Nanobody edits against a DUF2147 domain-containing protein

The surface covered by the binder combines several beta strands, a short stretch of helix and the neighboring loops of a DUF2147 domain-containing protein from Alphaproteobacteria. The binder is a 123-residue nanobody (VHH). All structures and binding effects here are computed, and would need experiments to confirm them.

Target sequence: MTRFLSWAAALGLAALTAAPALAASASPVGSWEVTTGEARYKITACGDNGELCAKLIWLRDDQRTEQNLAVLNKYVVRGAEQTTANEWQGNVLFDGKAYEGRMTLKSTNYMTLKGCSGILCQTYQLTRI

Starting binder: QVQLQESGGGLVQAGGSLRLSCTASGRTFSLYAMGWFRQAPGKEREFVATVNPYGTSTDYADSVKGRFTISRDNAKNTVYLQMNSLKPEDTAVYYCAAAENTPSFAPIKFDYWGQGTQVTVSS

Here is the predicted structure of the unmutated complex.
């Protein structure tokens, strides 16, 4: 009556390399306002590899100079690529030129945007809206 | 379009403190990022500090980090440079400068300059 020979040939697939748990971080995608209320930006996905773009979508009345209106509803950051869990780097676009730009997500609802030429930089603090 | 006037320079002993002020007139002050530059005799003008139009973001030259603080009071159209732990190498003419705000995050271009105020740090 019946022999039970169980072949325990479990060739373990050691292929479960968990990707880093970057999915726990909030995304910069969404709408943002400078903490002092001067301007609002919309951040969207804009490339095939998770690149981000930022569009200036609103100016407070006292910021609606001729220079600033020229960039309203236009992209001011293009093609920002993720460099760390909370940081993206891409181009700041101004007057037909591209400058180094950095988005840093400080928390789910707080971030900074920074543009530089050498040591001269401009940084904005933003809250999600 | 904006006119700038520095004050508060003078002679101070090494290790001492001094506060510079710069008052703006002409155009709306909150349209401008503000900066301080300095020029020692026989040297090129160098960057010291900058503050955004809103007073919420600052940057400093490495040589002054932790010793100098830039701030602004938009109600008084005034930018300040608090200088602590002064050294003889801080001796220079200090210039206030202004740049129009750009919501595109482009680098700051300083087009407007004050006349300068002398700071002398004795050993």
């Amino acid at each position: 009556m019946t022999r039970f020979l169980s072949w325990a040939a479990a060739l373990g697939l050691a292929a479960l390399t968990a990707a880093p748990a970057l999915a726990a971080s909030a995304s910069p995608v969404g709408s943002w306002e400078v903490t002092t209320g001067e301007a609002r930006y919309k951040i969207t996905a804009c490339g095939d590899n998770g690149e981000l773009c930022a569009k200036l979508i609103w100016l407070r009345d006292d910021q609606r100079t001729e220079q600033n209106l020229a960039v309203l509803n236009k992209y001011v950051v293009r093609g920002a690529e993720q460099t760390t869990a909370n940081e993206w780097q891409g181009n700041v676009l101004f007057d037909g030129k591209a400058y180094e730009g950095r988005m840093t997500l400080k928390s789910t609802n707080y971030m900074t945007l920074k543009g530089c030429s050498g040591i001269l930089c401009q940084t904005y603090q933003l809250t999600r809206i | 379009q904006v006119q700038l006037q520095e004050s508060g320079g003078g002679l101070v002993q090494a290790g001492g403190s001094l506060r510079l002020s710069c008052t703006a007139s002409g155009r709306t002050f909150s349209l401008y990022a503000m900066g301080w530059f300095r020029q020692a005799p026989g040297k090129e003008r160098e960057f010291v500090a900058t503050v955004n139009p809103y007073g919420t973001s600052t940057d400093y030259a490495d040589s002054v980090k932790g010793r100098f603080t830039i701030s602004r009071d938009n109600a008084k159209n005034t930018v300040y440079l608090q200088m602590n732990s002064l050294k003889p190498e801080d001796t220079a003419v200090y210039y206030c400068a202004a740049a129009e705000n750009t919501p595109s995050f482009a680098p700051i271009k300083f087009d407007y300059w004050g006349q300068g105020t002398q700071v002398t740090v004795s050993s």

Residues are numbered sequentially along each chain, not by an antibody scheme. Every edit is to the binder, and each candidate is built on the current lead and compared with it. The starting binder, which has no reliably predicted position on the target, is the first lead.

1. The set L31N, Y54F and S104P, one edit in each CDR loop, is predicted to disfavor binding. It makes position 31 polar, removes the hydroxyl at 54 and stiffens the backbone at 104. Neither version docks convincingly, so contacts cannot explain the drop.

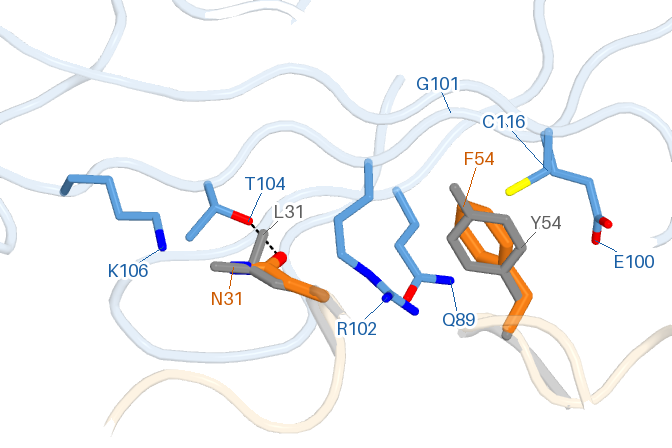
Y54F and L31N near target Gln89, Arg102 and Lys106, with the old binder laid onto the new pose, old side chains gray, new ones orange and target residues blue. Only one of the repeated predictions is pictured each time, with dashes for its possible hydrogen bonds; the discussion ignores those that don't recur across predictions.

2. In this binder, E100S, P103I and I108K together reduce predicted binding. CDR3 loses an acid and a proline ring, and trades a hydrophobic side chain for a positive one. Placement stays uncertain, and no single edit can be blamed.

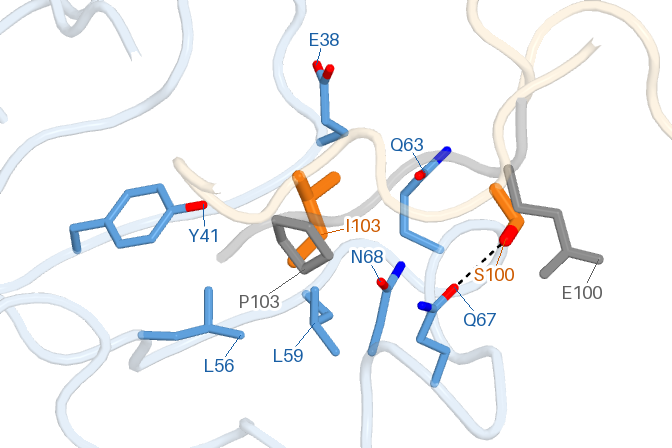
P103I and E100S with target Glu38, Tyr41, Leu59 and Asn68.

3. After L31T, E100V and I108M, the computed affinity is lower. Position 31 in CDR1 becomes smaller and more polar, while CDR3 gets a hydrophobic residue at 100 and a more flexible one at 108. Again there is no dependable interface to interpret.

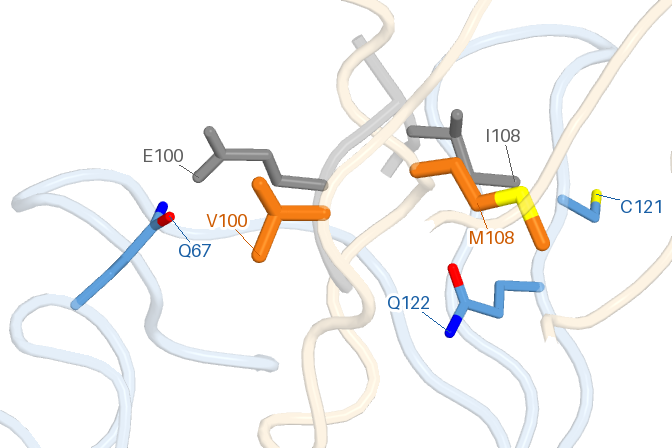
I108M and E100V with target Gln67, Cys121 and Gln122.

4. Modelling of S30N, D59E and S104D places the candidate below the current lead. These edits add an amide to CDR1, lengthen an acid in CDR2 and put another negative charge in CDR3. The binder still finds no clear site.

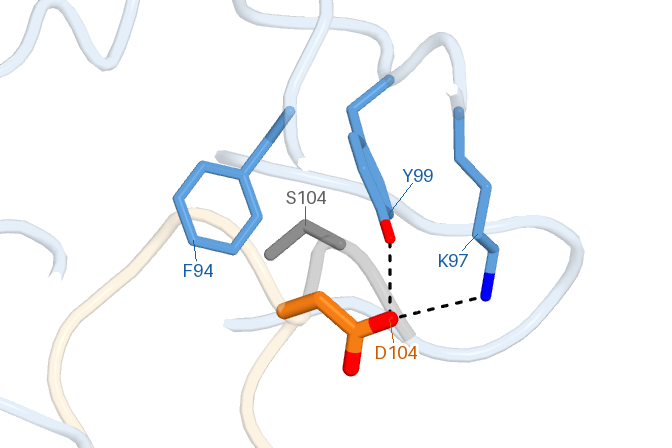
S104D near target Phe94, Lys97 and Tyr99, with the old binder laid onto the new pose.

5. Following P107W, the complex shows about the same predicted binding. Tryptophan gives CDR3 a broad aromatic surface and frees the backbone from the proline ring, yet the pose remains unresolved. The edit is not kept.

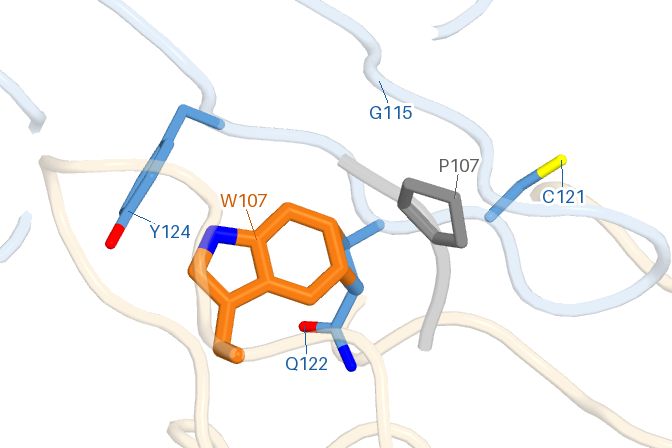
P107W near target Gly115, Gln122 and Tyr124, with the old binder laid onto the new pose.

6. The combination of Y54R and T56W in CDR2 with P107Y in CDR3 is expected to disfavor binding. It introduces a positive charge and two large aromatic side chains. The added bulk yields no credible docking, and the reason for the loss is unclear.

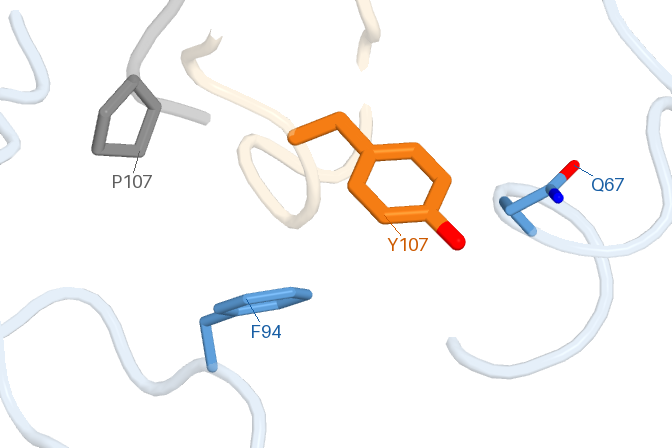
P107Y near target Gln67 and Phe94, with the old binder laid onto the new pose.

7. Made together, L31Q, Y54I and F105Y reduce computed binding. Position 31 turns polar, 54 loses its ring, and the ring at 105 in CDR3 gains a hydroxyl. With no settled pose, their effects cannot be separated.

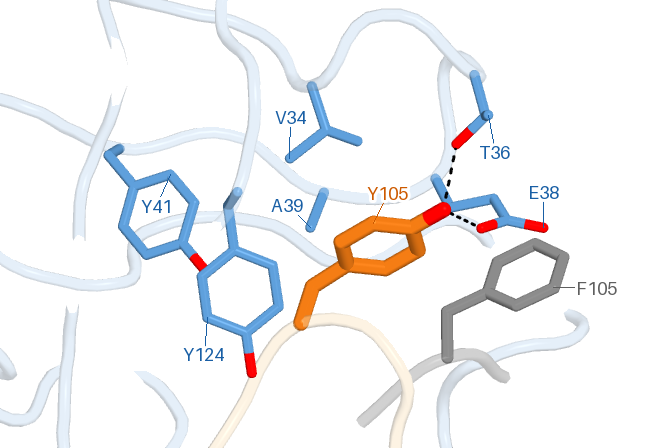
F105Y near target Glu38, Tyr41 and Tyr124, with the old binder laid onto the new pose.

8. After F105K alone, the predicted affinity is lower. A flexible, charged side chain replaces a hydrophobic ring. This suggests that lysine suits the position less well than phenylalanine, although neither gives trustworthy contacts.

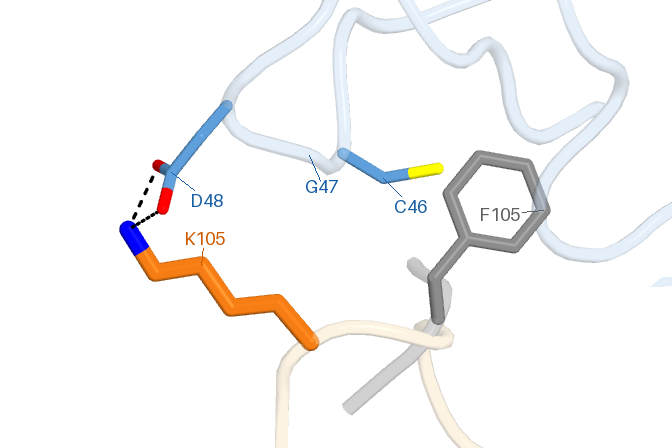
F105K near target Cys46, Gly47 and Asp48, with the old binder laid onto the new pose.

9. The computed ranking of S57Q is roughly level with the current lead. A longer polar side chain at this CDR2 position leaves the docking as uncertain as before. The starting binder remains the lead.

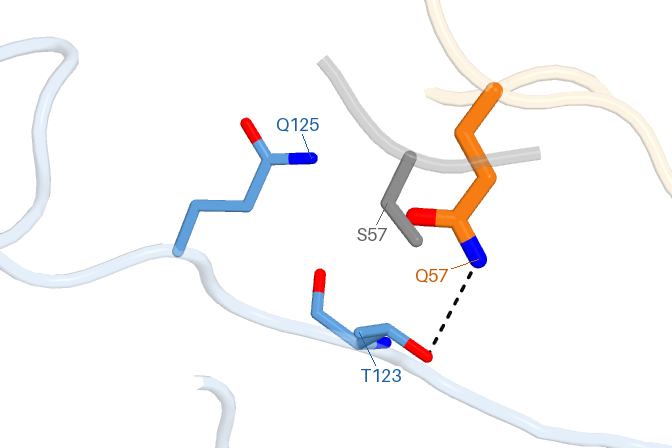
S57Q with target Thr123 and Gln125.

10. Following F105L, the complex shows greatly improved predicted binding. The binder now takes a defined position, with Leu105 resting against target Val92, Leu113 and Tyr124, a hydrophobic patch on the strands. Leucine is nonpolar like phenylalanine but smaller and branched, so it probably fits a space that suits the flat ring poorly. A nonpolar patch would also account for the earlier result with lysine. This candidate becomes the current lead.

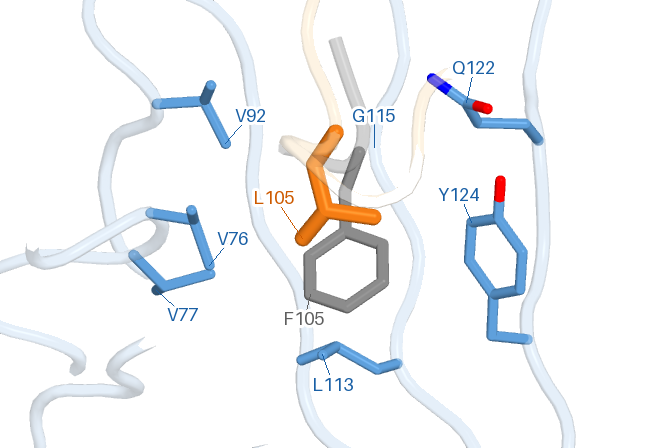
F105L with target Val76, Val92, Leu113 and Tyr124.

11. The set S57G, T102I and P103I is predicted to strongly disfavor binding. In the lead, binder Ser57 only grazes target Thr123, but the two CDR3 residues are well engaged. Thr102 hydrogen-bonds to target Gln122 and, through a backbone bond, to Tyr124. Pro103 lies against target Ala39, Leu59 and Asn68, with a backbone hydrogen bond to Tyr41. The candidate loses the defined pose. Removing the threonine hydroxyl or placing a beta-branched residue at 103 could each disturb this stretch, but neither is tested alone.

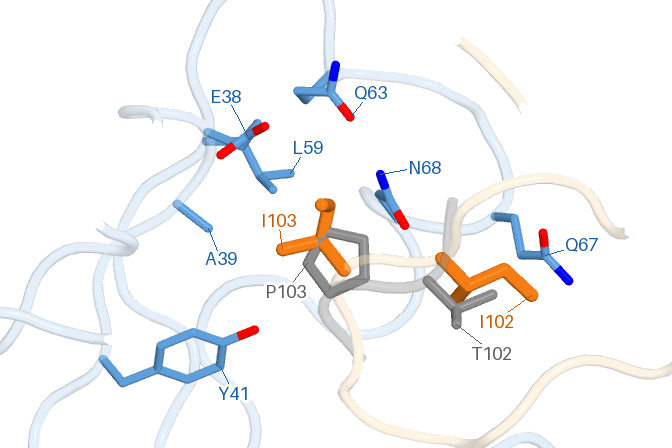
P103I and T102I with target Ala39, Tyr41, Leu59 and Asn68.

12. In this binder, S104R reduces predicted binding. Ser104 sits lightly beside target Asn68, Val71, Val76 and Val92. Arginine makes more direct contact, leaning on Gln67 and Val71 in the target helix and hydrogen-bonding to Asn68. Elsewhere, however, the hydrogen bond from binder Tyr54 to target Arg60 disappears, as does the backbone bond between binder Asn101 and target Asn68. The long side chain seems to gain its contacts by shifting the rest of the interface, and Ser104 stays.

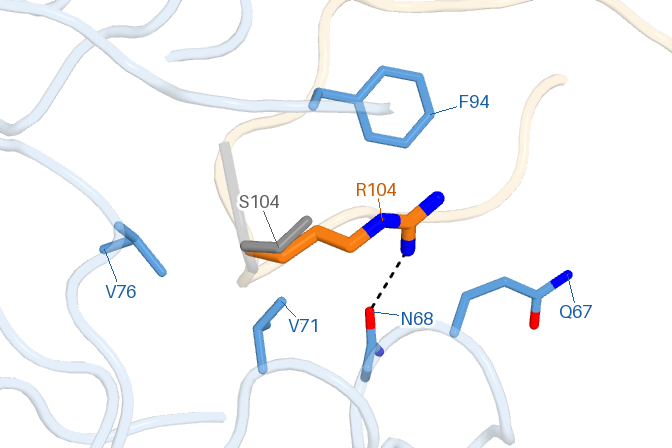
S104R with target Gln67, Asn68 and Val71.

13. After L31W, T102D and A106Q, the computed affinity is much lower. In the lead, binder Leu31 touches target Asp62, and Thr102 bonds to Gln122 and Tyr124. Binder Ala106 sits against target Phe94, with a backbone hydrogen bond to Gln122. The edited binder can no longer be placed with confidence. A charge at 102 or a longer polar chain at 106 may be hard to accommodate so close to the target, though the bulky tryptophan could also contribute.

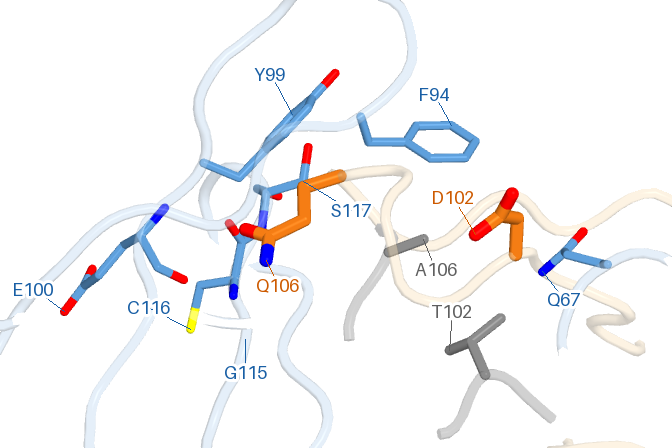
T102D and A106Q near target Gln67, Phe94 and Tyr99, with the variant laid onto the earlier design's pose.

14. Modelling of A33I, N101Y and P103L places the candidate above the current lead. In CDR1, Ile33 just reaches target Gln122, where alanine had no consistent contact. At 101, asparagine's hydrogen bonds to target Gln63 and Tyr124 and its backbone bond to Asn68 give way to a tyrosine that hydrogen-bonds to Glu38 and lies against Glu38, Gln63, Gln122 and Tyr124. Leu103 keeps the proline's contacts and extends to target Glu38, Leu56, Gln63 and Tyr124. It also adds a backbone hydrogen bond to Asn68, plausibly because leucine has the amide hydrogen that proline lacks.

Elsewhere, binder Tyr54 gains a hydrogen bond to target Gln63 and Leu105 reaches Gly115, while Leu31 leaves Asp62 and Thr102 loses its bond to Gln122. Fuller packing probably outweighs these losses, but the gain belongs to the edits as a group. All three carry forward into the new lead.

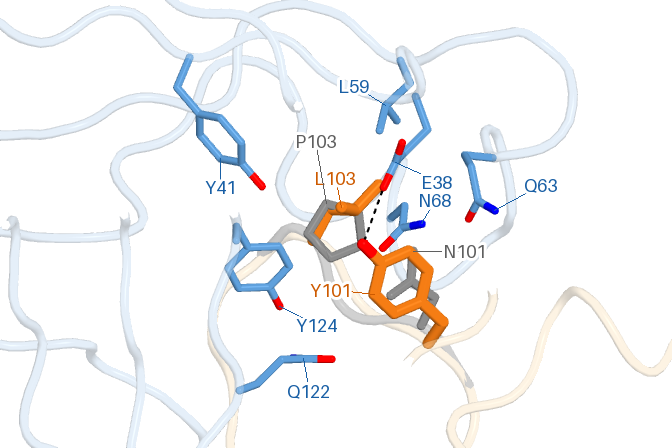
P103L and N101Y with target Glu38, Tyr41, Gln63, Asn68 and Tyr124.

15. Following L105K, the complex shows severely impaired predicted binding. Leu105 is surrounded by target Val76, Val92, Leu113, Gly115 and Tyr124, and with lysine the binder has no reliable pose. Burying a charge in this largely nonpolar site is likely to be costly, in line with candidate 8. As a single edit, it shows how heavily the modelled interface depends on position 105.

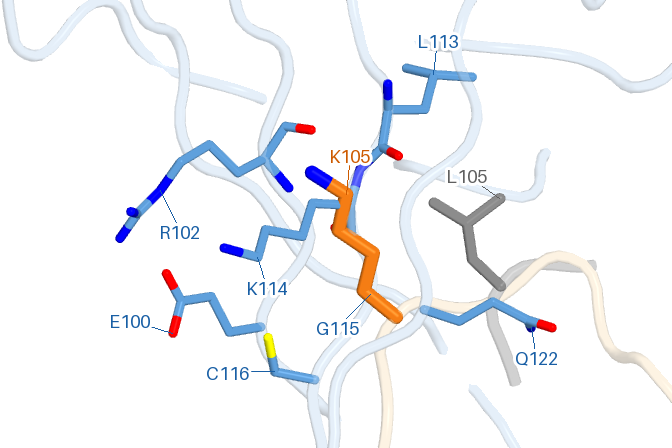
L105K near target Leu113, Lys114 and Gly115, with the variant laid onto the earlier design's pose.

16. The CDR3 set L103Y, L105P and P107E is expected to strongly disfavor binding. It alters both well-packed leucines as well as Pro107, which rests on target Phe94, Tyr99 and Ser117. The docking becomes uncertain again. Tyrosine may be too large at 103, proline too short and restrictive at 105, and glutamate too polar beside the aromatic rings, but their shares of the loss are unknown.

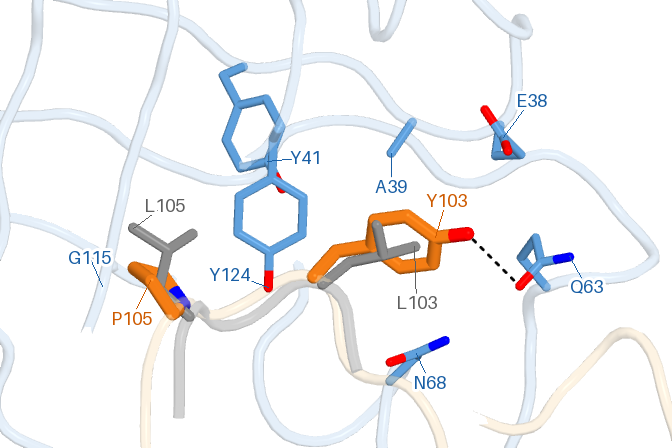
L103Y and L105P with target Tyr41, Asn68, Gly115 and Tyr124.

17. In this binder, Y101S reduces predicted binding. Serine gives up the tyrosine's hydrogen bond to target Glu38 and its broad packing, and only brushes Gln67, Asn68 and Tyr124. Binder Tyr54 also loses its bond to target Gln63, and Leu105 no longer meets Gly115. The ring therefore appears both to fill space and to steady nearby contacts. This supports tyrosine over serine, without isolating its advantage over the original asparagine.

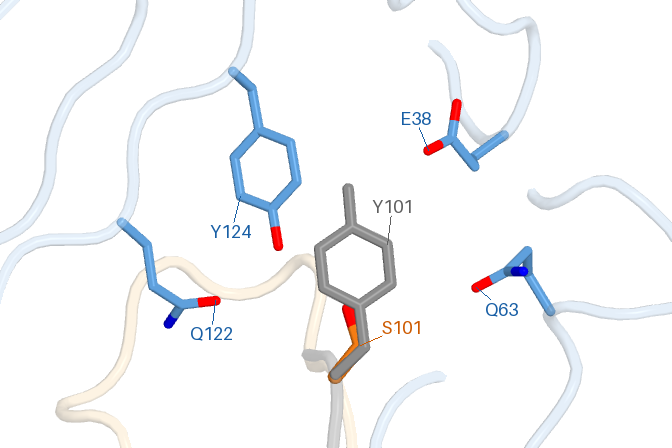
Y101S with target Glu38, Gln63, Gln122 and Tyr124.

The best design overall is candidate 14, which carries A33I, N101Y, P103L and F105L. It is predicted to bind far better than the starting binder, and its modelled interface is moderately confident.

Final binder: QVQLQESGGGLVQAGGSLRLSCTASGRTFSLYIMGWFRQAPGKEREFVATVNPYGTSTDYADSVKGRFTISRDNAKNTVYLQMNSLKPEDTAVYYCAAAEYTLSLAPIKFDYWGQGTQVTVSS

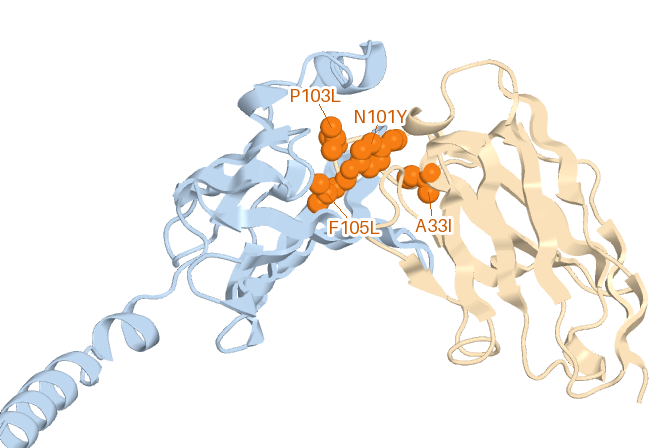
The whole final complex, with the target pale blue, the binder pale orange and the side chains that differ from the start as orange spheres.

Against this target, the predictions favor an interface carried by CDR3, with two leucines as anchors. The evidence is clearest at binder position 105, where a medium-sized aliphatic side chain suits the patch around target Val76, Val92, Leu113 and Tyr124. Leucine at 103 fits among target Ala39, Leu56 and Leu59 and makes backbone hydrogen bonds to Tyr41 and Asn68, although it is tested only alongside other edits. At 101 the predictions favor tyrosine, whose ring spreads across target Gln63, Gln122 and Tyr124 and which hydrogen-bonds to Glu38.

Around these positions, the favored design keeps compact, uncharged residues: Thr102 with its backbone bond to target Tyr124, Ser104 beside Val71, and Ala106 and Pro107 against Phe94. Binder Tyr54 supplies hydrogen bonds to target Arg60 and Gln63. Binder Ile108 meets target Gln122, while Phe110 and the framework residue Phe47 cover Leu120, with Phe47 also reaching Ile119.

The predictions argue against lysine or the original phenylalanine at 105, arginine at 104 and serine at 101. They also discourage, on the weaker evidence of combined edits, replacing Thr102, putting isoleucine or tyrosine at 103, and placing long polar or charged side chains at 106 and 107.